# Side-chain swaps in a minibinder against a Pseudomonadota protein

The target was the protein kinase A anchor protein nuclear localisation signal domain-containing protein from Pseudomonadota, or possibly one domain of it.

Target sequence: MTDTSARPSLQAHYDTMWEHAFGAIARGDVDCDTRLAAGPDPRRGISLIARPCPSLQARFDGLLDCLAGAEPRQYRYPAADMHMTILSLLTAGAGVAIHPALVDDYLAAARAAVDGIEAIGIDFGGIALSRGAVMARGIARGPALEILRERLRTALRERGLDGALDRRYRLVTAHMTLFRFTEPLRDAARFAALLDALRDEPLGVMRIEQAELVVNDWYMSSHSLVRVAALPLAGPQRDASFHGRPLPDTEA

Starting binder sequence: SAKEFGVDPEKFEKAFDKFVEKFAKHGLDAAQKAFKGIAKDEGLDPDKAFKYLEYYQLELEARD

Predicted structure:
């Protein structure tokens, strides 16, 4: 093997993020989002996303009550805006014209990629950190999420639609951003202690039974979001209920 | 920051722009394989720059 580095596990990625972000947060060295505070976001893109069901949203809101209790001036995501990004297909940018014919092309690619993908389970076993956000830490059950992401990339490339795909990084996590820093921390040491206490707090299981193709701003703001299509994933066959244990119900 | 990894932020920005261009044209694997050379050409320590690149991409992912 002349040029191979093993990919770290997803948990190892989250641990690396924690190691660097936790110390910075404890020192008050956070990256504050200035665009979110400046009003409506003008950026527009096209994404495939999944949404937590109402009961999972309520679980995340409980976590957010704790975080906002300690840091009430920071941004907490509204339940309606909570999402997991399956893949950003056209990265949100200012001045991007998104014509209906272009959306139809992305929809065709998304339909081809989703076809036959079984429902996806995501375990949220705690939180993850960046210098700018607190996230629900998701780990996908089995390979279906990664297969779907690769099928999306392939379908986009075959249609000449991959020019804005994976521009700065390749999405590997299954996280949900819940809390963004918009101002300096009021009490960094106290907030860091709270985060440390919550690190491995189980947050529930998400069952992804459909994906949504959306035209979105950067934050997936419900007020500006255009829902293009709901794309059902393949459920377990009736034979699967014959043999397998279903994932916990996240629908309400 | 870049400085915590021993990496000049302005030189890293130039190296990262070239990385992004390679990524767009040839895919992630090719861009990652090329990055140490790109970083060295910009005057960075290639090993430190690559460690920072790995962290930097995770930070970008977390912010999206």
């Amino acid at each position: 093997m002349t040029d191979t580095s093993a990919r770290p596990s997803l948990q190892a990625h989250y641990d690396t993020m924690w190691e660097h972000a936790f110390g910075a947060i404890a020192r008050g060295d956070v990256d504050c989002d200035t665009r979110l505070a400046a009003g409506p976001d003008p950026r527009r893109g096209i994404s495939l996303i999944a949404r937590p069901c109402p009961s999972l949203q309520a679980r995340f809101d409980g976590l957010l009550d704790c975080l906002a209790g300690a840091e009430p001036r920071q941004y907490r995501y509204p339940a309606a805006d909570m999402h997991m990004t399956i893949l950003s297909l056209l990265t949100a940018g200012a001045g991007v014209a998104i014509h209906p014919a272009l959306v139809d092309d992305y929809l065709a690619a998304a339909r081809a990629a989703v076809d036959g993908i079984e429902a996806i389970g995501i375990d949220f076993g705690g939180i993850a950190l960046s210098r700018g956000a607190v996230m629900a830490r998701g780990i996908a059950r089995g390979p279906a999420l990664e297969i779907l992401r690769e099928r999306l990339r392939t379908a986009l490339r075959e249609r000449g639609l991959d020019g804005a795909l994976d521009r700065r990084y390749r999405l590997v996590t299954a996280h949900m951003t819940l809390f963004r820093f918009t101002e300096p921390l009021r009490d960094a040491a106290r907030f860091a202690a709270l985060l440390d206490a919550l690190r491995d707090e189980p947050l529930g299981v998400m069952r992804i039974e459909q994906a949504e193709l959306v035209v979105n701003d950067w934050y997936m703001s419900s007020h500006s979001l255009v829902r293009v299509a709901a794309l059902p994933l393949a459920g377990p066959q009736r034979d699967a209920s014959f043999h397998g244990r279903p994932l916990p119900d996240t629908e309400a | 920051s870049a400085k915590e990894f021993g990496v000049d932020p302005e030189k890293f920005e130039k190296a990262f722009d070239k990385f992004v261009e390679k990524f767009a044209k040839h895919g992630l694997d090719a861009a990652q394989k090329a990055f140490k050379g790109i970083a060295k050409d910009e005057g960075l320590d290639p090993d430190k720059a690559f460690k920072y690149l790995e962290y930097y991409q995770l930070e970008l992912e977390a912010r999206d």

Every structure and outcome below reflects a computed prediction of the interface, not a laboratory measurement.

## Helix 3 and the target loop around Tyr169

The first mutant carried Leu60→Val in binder helix 3, where leucine lay against target Arg168 and Tyr169. Its predicted grip on the target was far looser than that of the starting design. No reliable pose emerged, so its contacts could not be read. Valine is shorter and branches at the β-carbon, which may have cost both reach and helix stability.

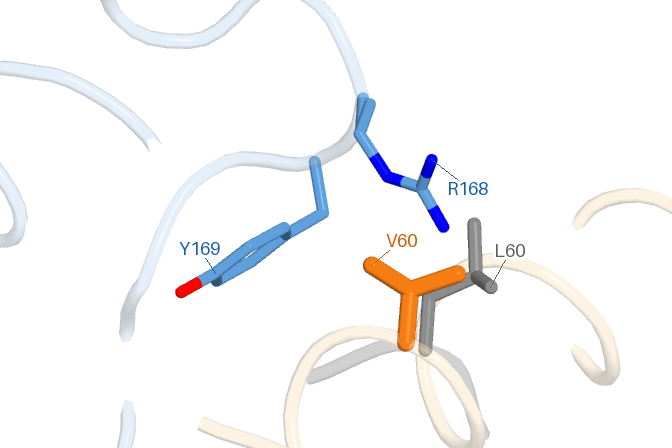
Leu60→Val beside target Arg168 and Tyr169, with the old side chain gray, the new one orange and target residues blue. The close-ups each come from a single predicted structure, whose polar contacts are dashed; the description keeps to bonds found in a majority of the models.

Leu60→Thr put a small polar residue in place of the same leucine beside target Arg168 and Tyr169. In the prediction, this mutant looked like a step backward from the starting design. Its placement was also uncertain. Threonine shares valine's shape and may have suffered similarly, though the smaller loss was unexplained.

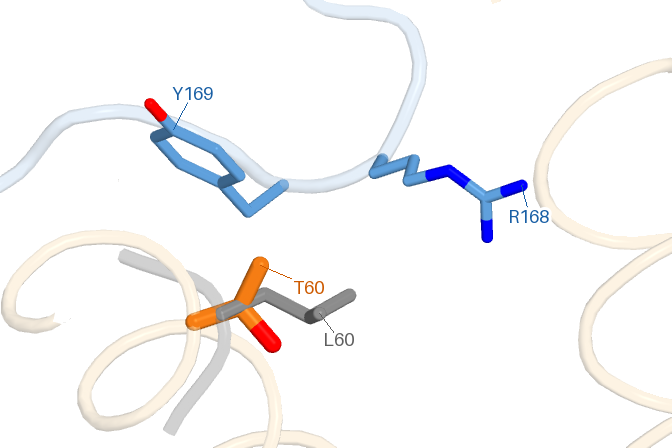
Leu60→Thr beside target Arg168 and Tyr169.

Glu61→Leu replaced a helix 3 glutamate that touched target Tyr169, Leu171 and Thr173, with hydrogen bonds to the Thr173 side chain and the Val172 and Thr173 backbone. Under this swap, predicted affinity stayed about level, and the starting design was retained. Leucine kept the packing without the hydrogen bonds. Easier burial of a nonpolar group may have offset their loss.

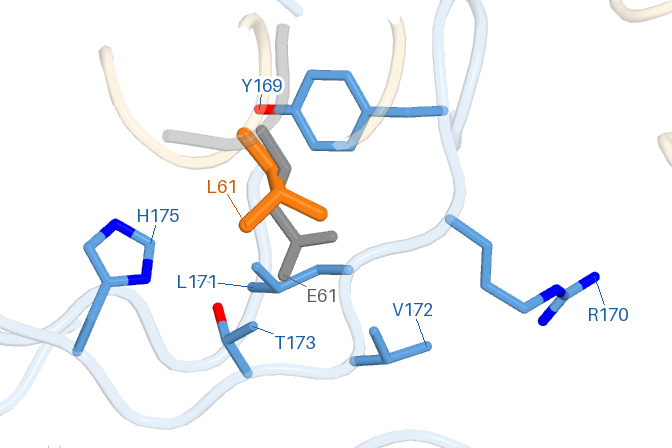
Glu61→Leu among target Tyr169, Leu171, Val172 and Thr173.

## Helix 1 and the target loop around Arg167

Phe23→Ala removed a ring from binder helix 1 that rested on target Asp166, Arg168 and Tyr169. The modelled grip was tighter than before, and this mutant became the best design so far. Alanine touched target Arg167, while binder Leu28 gained contact with target Tyr169. The smaller side chain probably let this loop settle more comfortably against the binder.

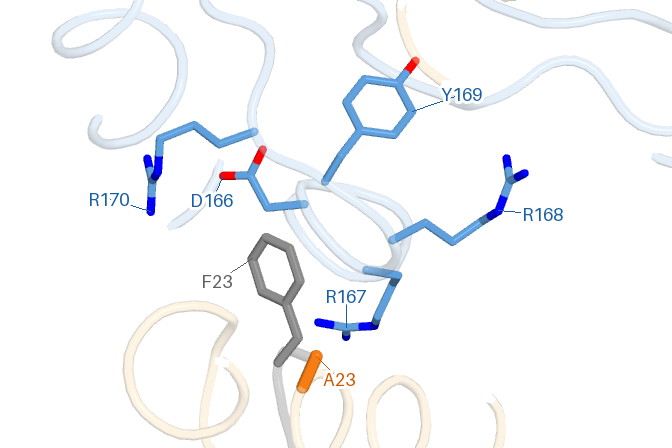
Phe23→Ala beside the target loop from Asp166 to Arg170.

Ala23→Leu then enlarged the residue facing target Arg167. Computationally, this looked like a large step backward, and alanine stayed. Leucine still touched Arg167, but binder Leu28 lost target Tyr169. New contacts from binder Glu4 to target His20 and from binder Tyr55 to target Thr16 suggested that the bulk had shifted the binder.

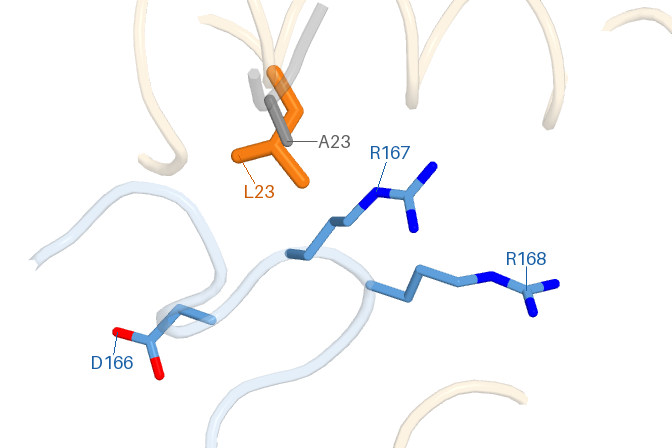
Ala23→Leu beside target Asp166, Arg167 and Arg168.

## Helix 3 and the target helix around Met17

Leu58→Met changed a helix 3 residue then in contact with target His13 and Met17. Predicted affinity moved upward, and Met58 joined Ala23 in the best design so far. Methionine kept those partners and also reached target Thr16, while binder Glu61 gained a hydrogen bond to target His13. A longer, unbranched chain may have followed the surface of the target helix more closely.

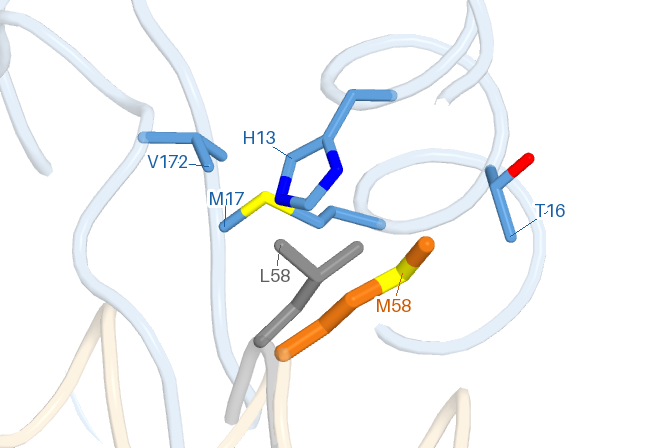
Leu58→Met against target His13, Thr16 and Met17.

## Helix 2 and the adjoining end of helix 1

Leu28→Ile altered a helix 2 residue that met target Asp166, Tyr169 and Arg170. The computed grip was not appreciably tighter or looser, so leucine remained. Isoleucine held Asp166 and Tyr169 but lost Arg170, suggesting that this last contact contributed little.

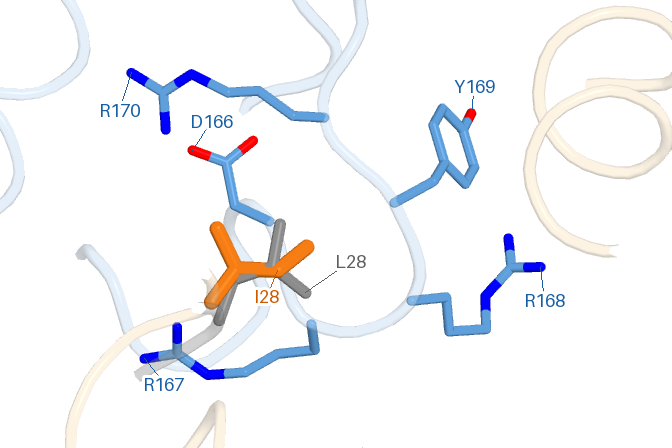
Leu28→Ile beside target Asp166, Tyr169 and Arg170.

Asp29→Ala removed a helix 2 carboxylate that sat against the similarly charged target Asp3. The mutant looked like a wash in the prediction and was not adopted. Alanine had no persistent target contact. Any repulsion it relieved was probably weak, perhaps because the target's N-terminus could move aside.

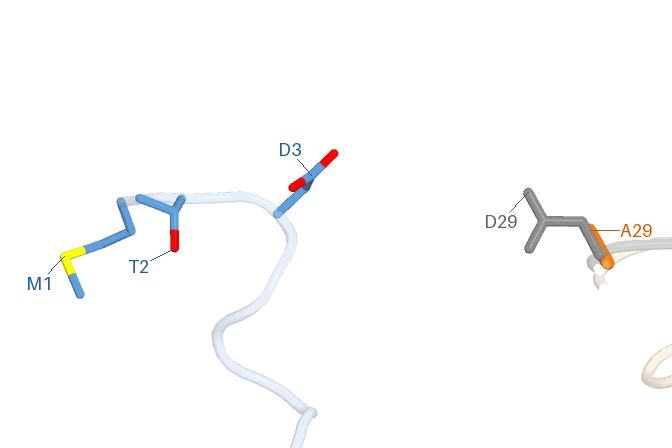
Asp29→Ala near target Met1, Thr2 and Asp3.

Ala23→Gln introduced a longer, polar side chain where alanine touched target Arg167 and hydrogen-bonded to it through the binder backbone. Modelled affinity moved sharply downward. Glutamine bonded to the backbone of target Asp166 instead, and the Arg167 contacts disappeared. The new bond apparently could not replace the close fit that alanine allowed.

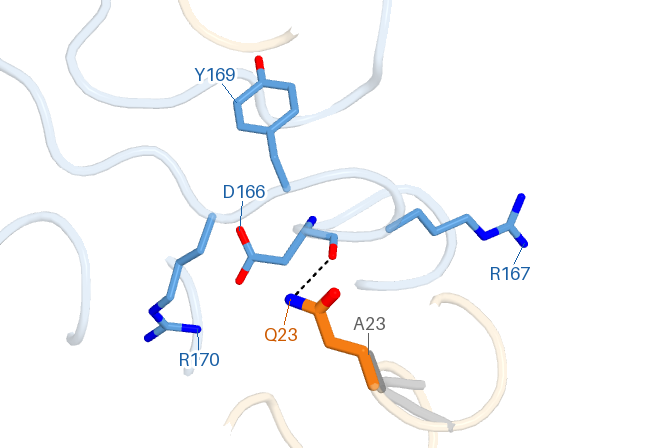
Ala23→Gln near target Asp166 and Arg167, with the old binder laid onto the new pose.

## Helix 3, the C-terminal tail and helix 1

Tyr55→Thr took away a helix 3 ring that leaned on target His20. The predicted grip was looser than that of the best design so far. Threonine still reached His20, but binder Glu59 lost its contact with target Ser130. A small β-branched residue probably covered the histidine less well and may have unsettled the helix.

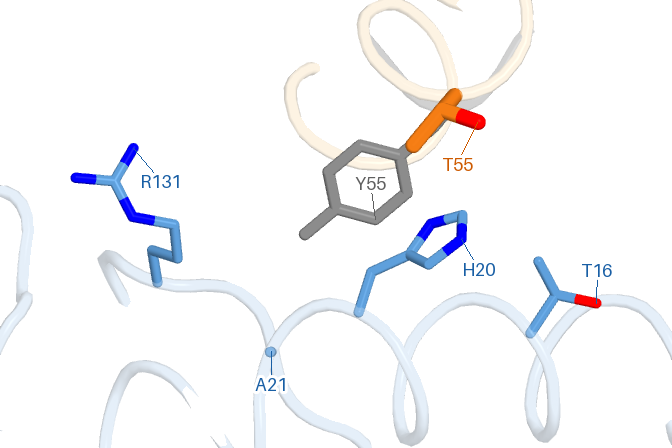
Tyr55→Thr near target Thr16, His20, Ala21 and Arg131.

Asp64→Tyr replaced the binder's last residue, which formed a salt bridge with target Arg168, hydrogen-bonded to Tyr169 and touched both Tyr169 and Trp218. The mutant looked about even in the prediction, so aspartate stayed. Tyrosine lay against both target rings but lost the polar bonds, perhaps an equal trade of electrostatics for aromatic packing.

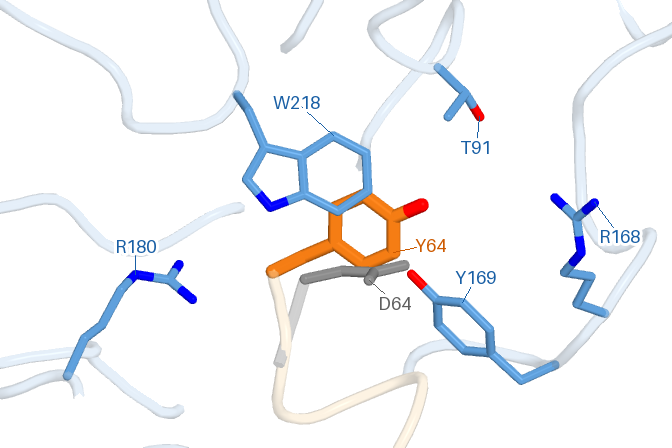
Asp64→Tyr among target Arg168, Tyr169 and Trp218.

Ala23→Trp placed the largest side chain at the helix 1 site that packed and hydrogen-bonded with target Arg167. Under this swap, computed affinity fell steeply. Tryptophan spread over target Asp166, Arg168, Tyr169 and Arg170 but left Arg167, and binder Leu28 again lost target Tyr169. Its broad footprint seemed to displace a better arrangement, consistent with alanine also outperforming phenylalanine, leucine and glutamine.

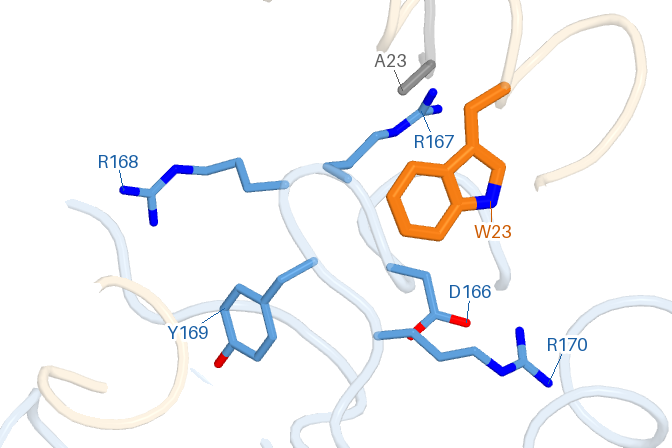
Ala23→Trp against the target loop from Asp166 to Arg170.

Asp64→Glu lengthened the terminal acid that paired with target Arg168 and contacted Tyr169 and Trp218. The modelled grip tightened, and the swap entered the best design so far. Glutamate gave up Arg168 and Trp218, kept its packing and hydrogen bond with Tyr169, and reached target Leu171 and Thr85, bonding to the latter through its own backbone.

Elsewhere, the backbone of binder Ala62 bonded to target His175, and binder Tyr55 met target Arg131. Target Asp31, however, lost its salt bridge with binder Arg63 and lay near the like charge of binder Glu59. The extra methylene probably reseated the tail, with gains that outweighed these costs.

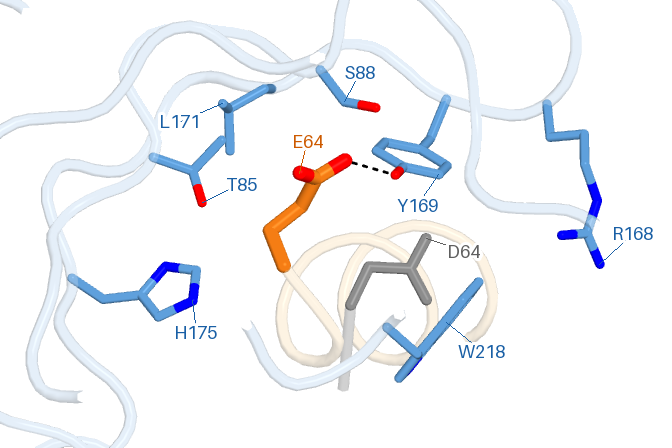
Asp64→Glu among target Thr85, Arg168, Tyr169, Leu171 and Trp218.

Leu60→Ile moved the branch point of the helix 3 side chain resting on target Arg168 and Tyr169. The mutant looked like a setback in the prediction, and leucine was kept. Isoleucine retained both partners, but binder Tyr55 lost target Arg131 and binder Arg63 lost target Trp218. Binder Glu59 also drew away from target Asp31. Since size was unchanged, β-branching, shared with valine and threonine, was the likely liability.

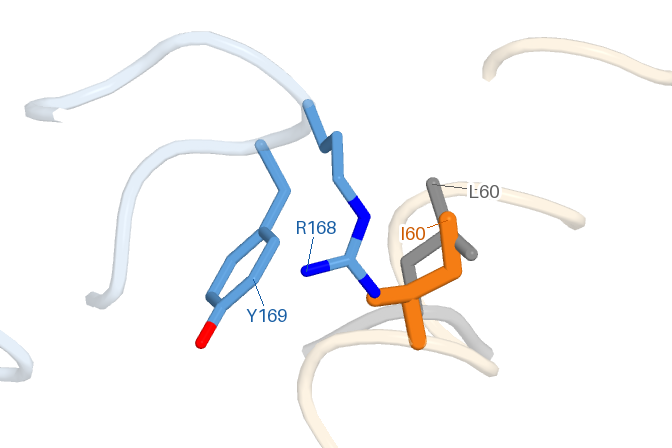
Leu60→Ile beside target Arg168 and Tyr169.

Lys14→Arg exchanged basic residues at a helix 1 position with no lasting target contact. Predicted affinity was essentially unmoved, and the swap was not carried forward. Arginine did not engage the target either, as expected for a conservative change away from the interface.

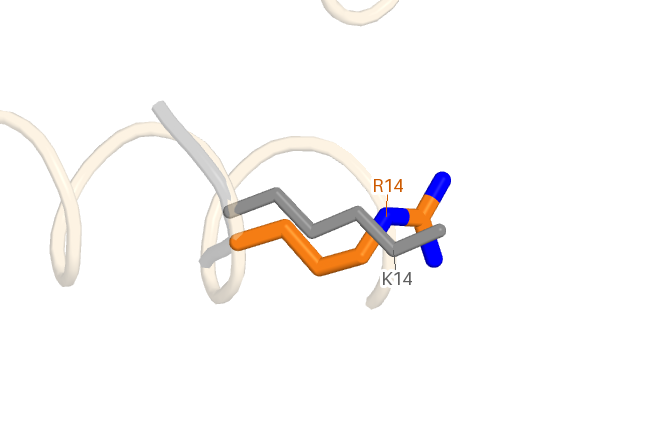
Lys14→Arg, with no target residue close enough to be drawn.

## The whole interface

The best design overall combined Phe23→Ala, Leu58→Met and Asp64→Glu. It was predicted to bind far better than the starting design, and its interface was modelled with confidence.

Final binder sequence: SAKEFGVDPEKFEKAFDKFVEKAAKHGLDAAQKAFKGIAKDEGLDPDKAFKYLEYYQMELEARE

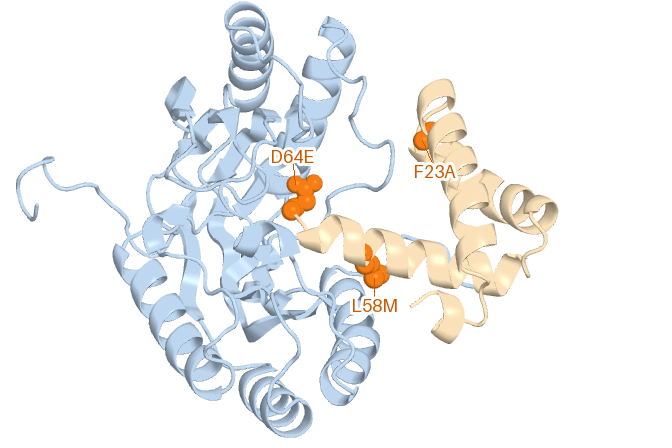
The final complex, with the target pale blue, the binder pale orange and the side chains that differ from the start as orange spheres.

The predictions favored an interface carried by binder helix 3 and its tail, spanning the target helix from His13 to His20 and the target loop around Tyr169. On the binder, they preferred an aromatic residue at 55, flexible methionine at 58, leucine at 60 and glutamate at 64, with small alanine at 23 beside target Arg167. Position 28 accepted leucine or isoleucine, and 61 accepted glutamate or leucine, while the swaps at 14 and 29 mattered little. Other binder contacts, including those of Gln57, Glu59, Ala62 and Arg63, were not tested directly. The predictions argued against bulk at 23 and against β-branched residues at 55 or 60, even when the new side chain still touched the target.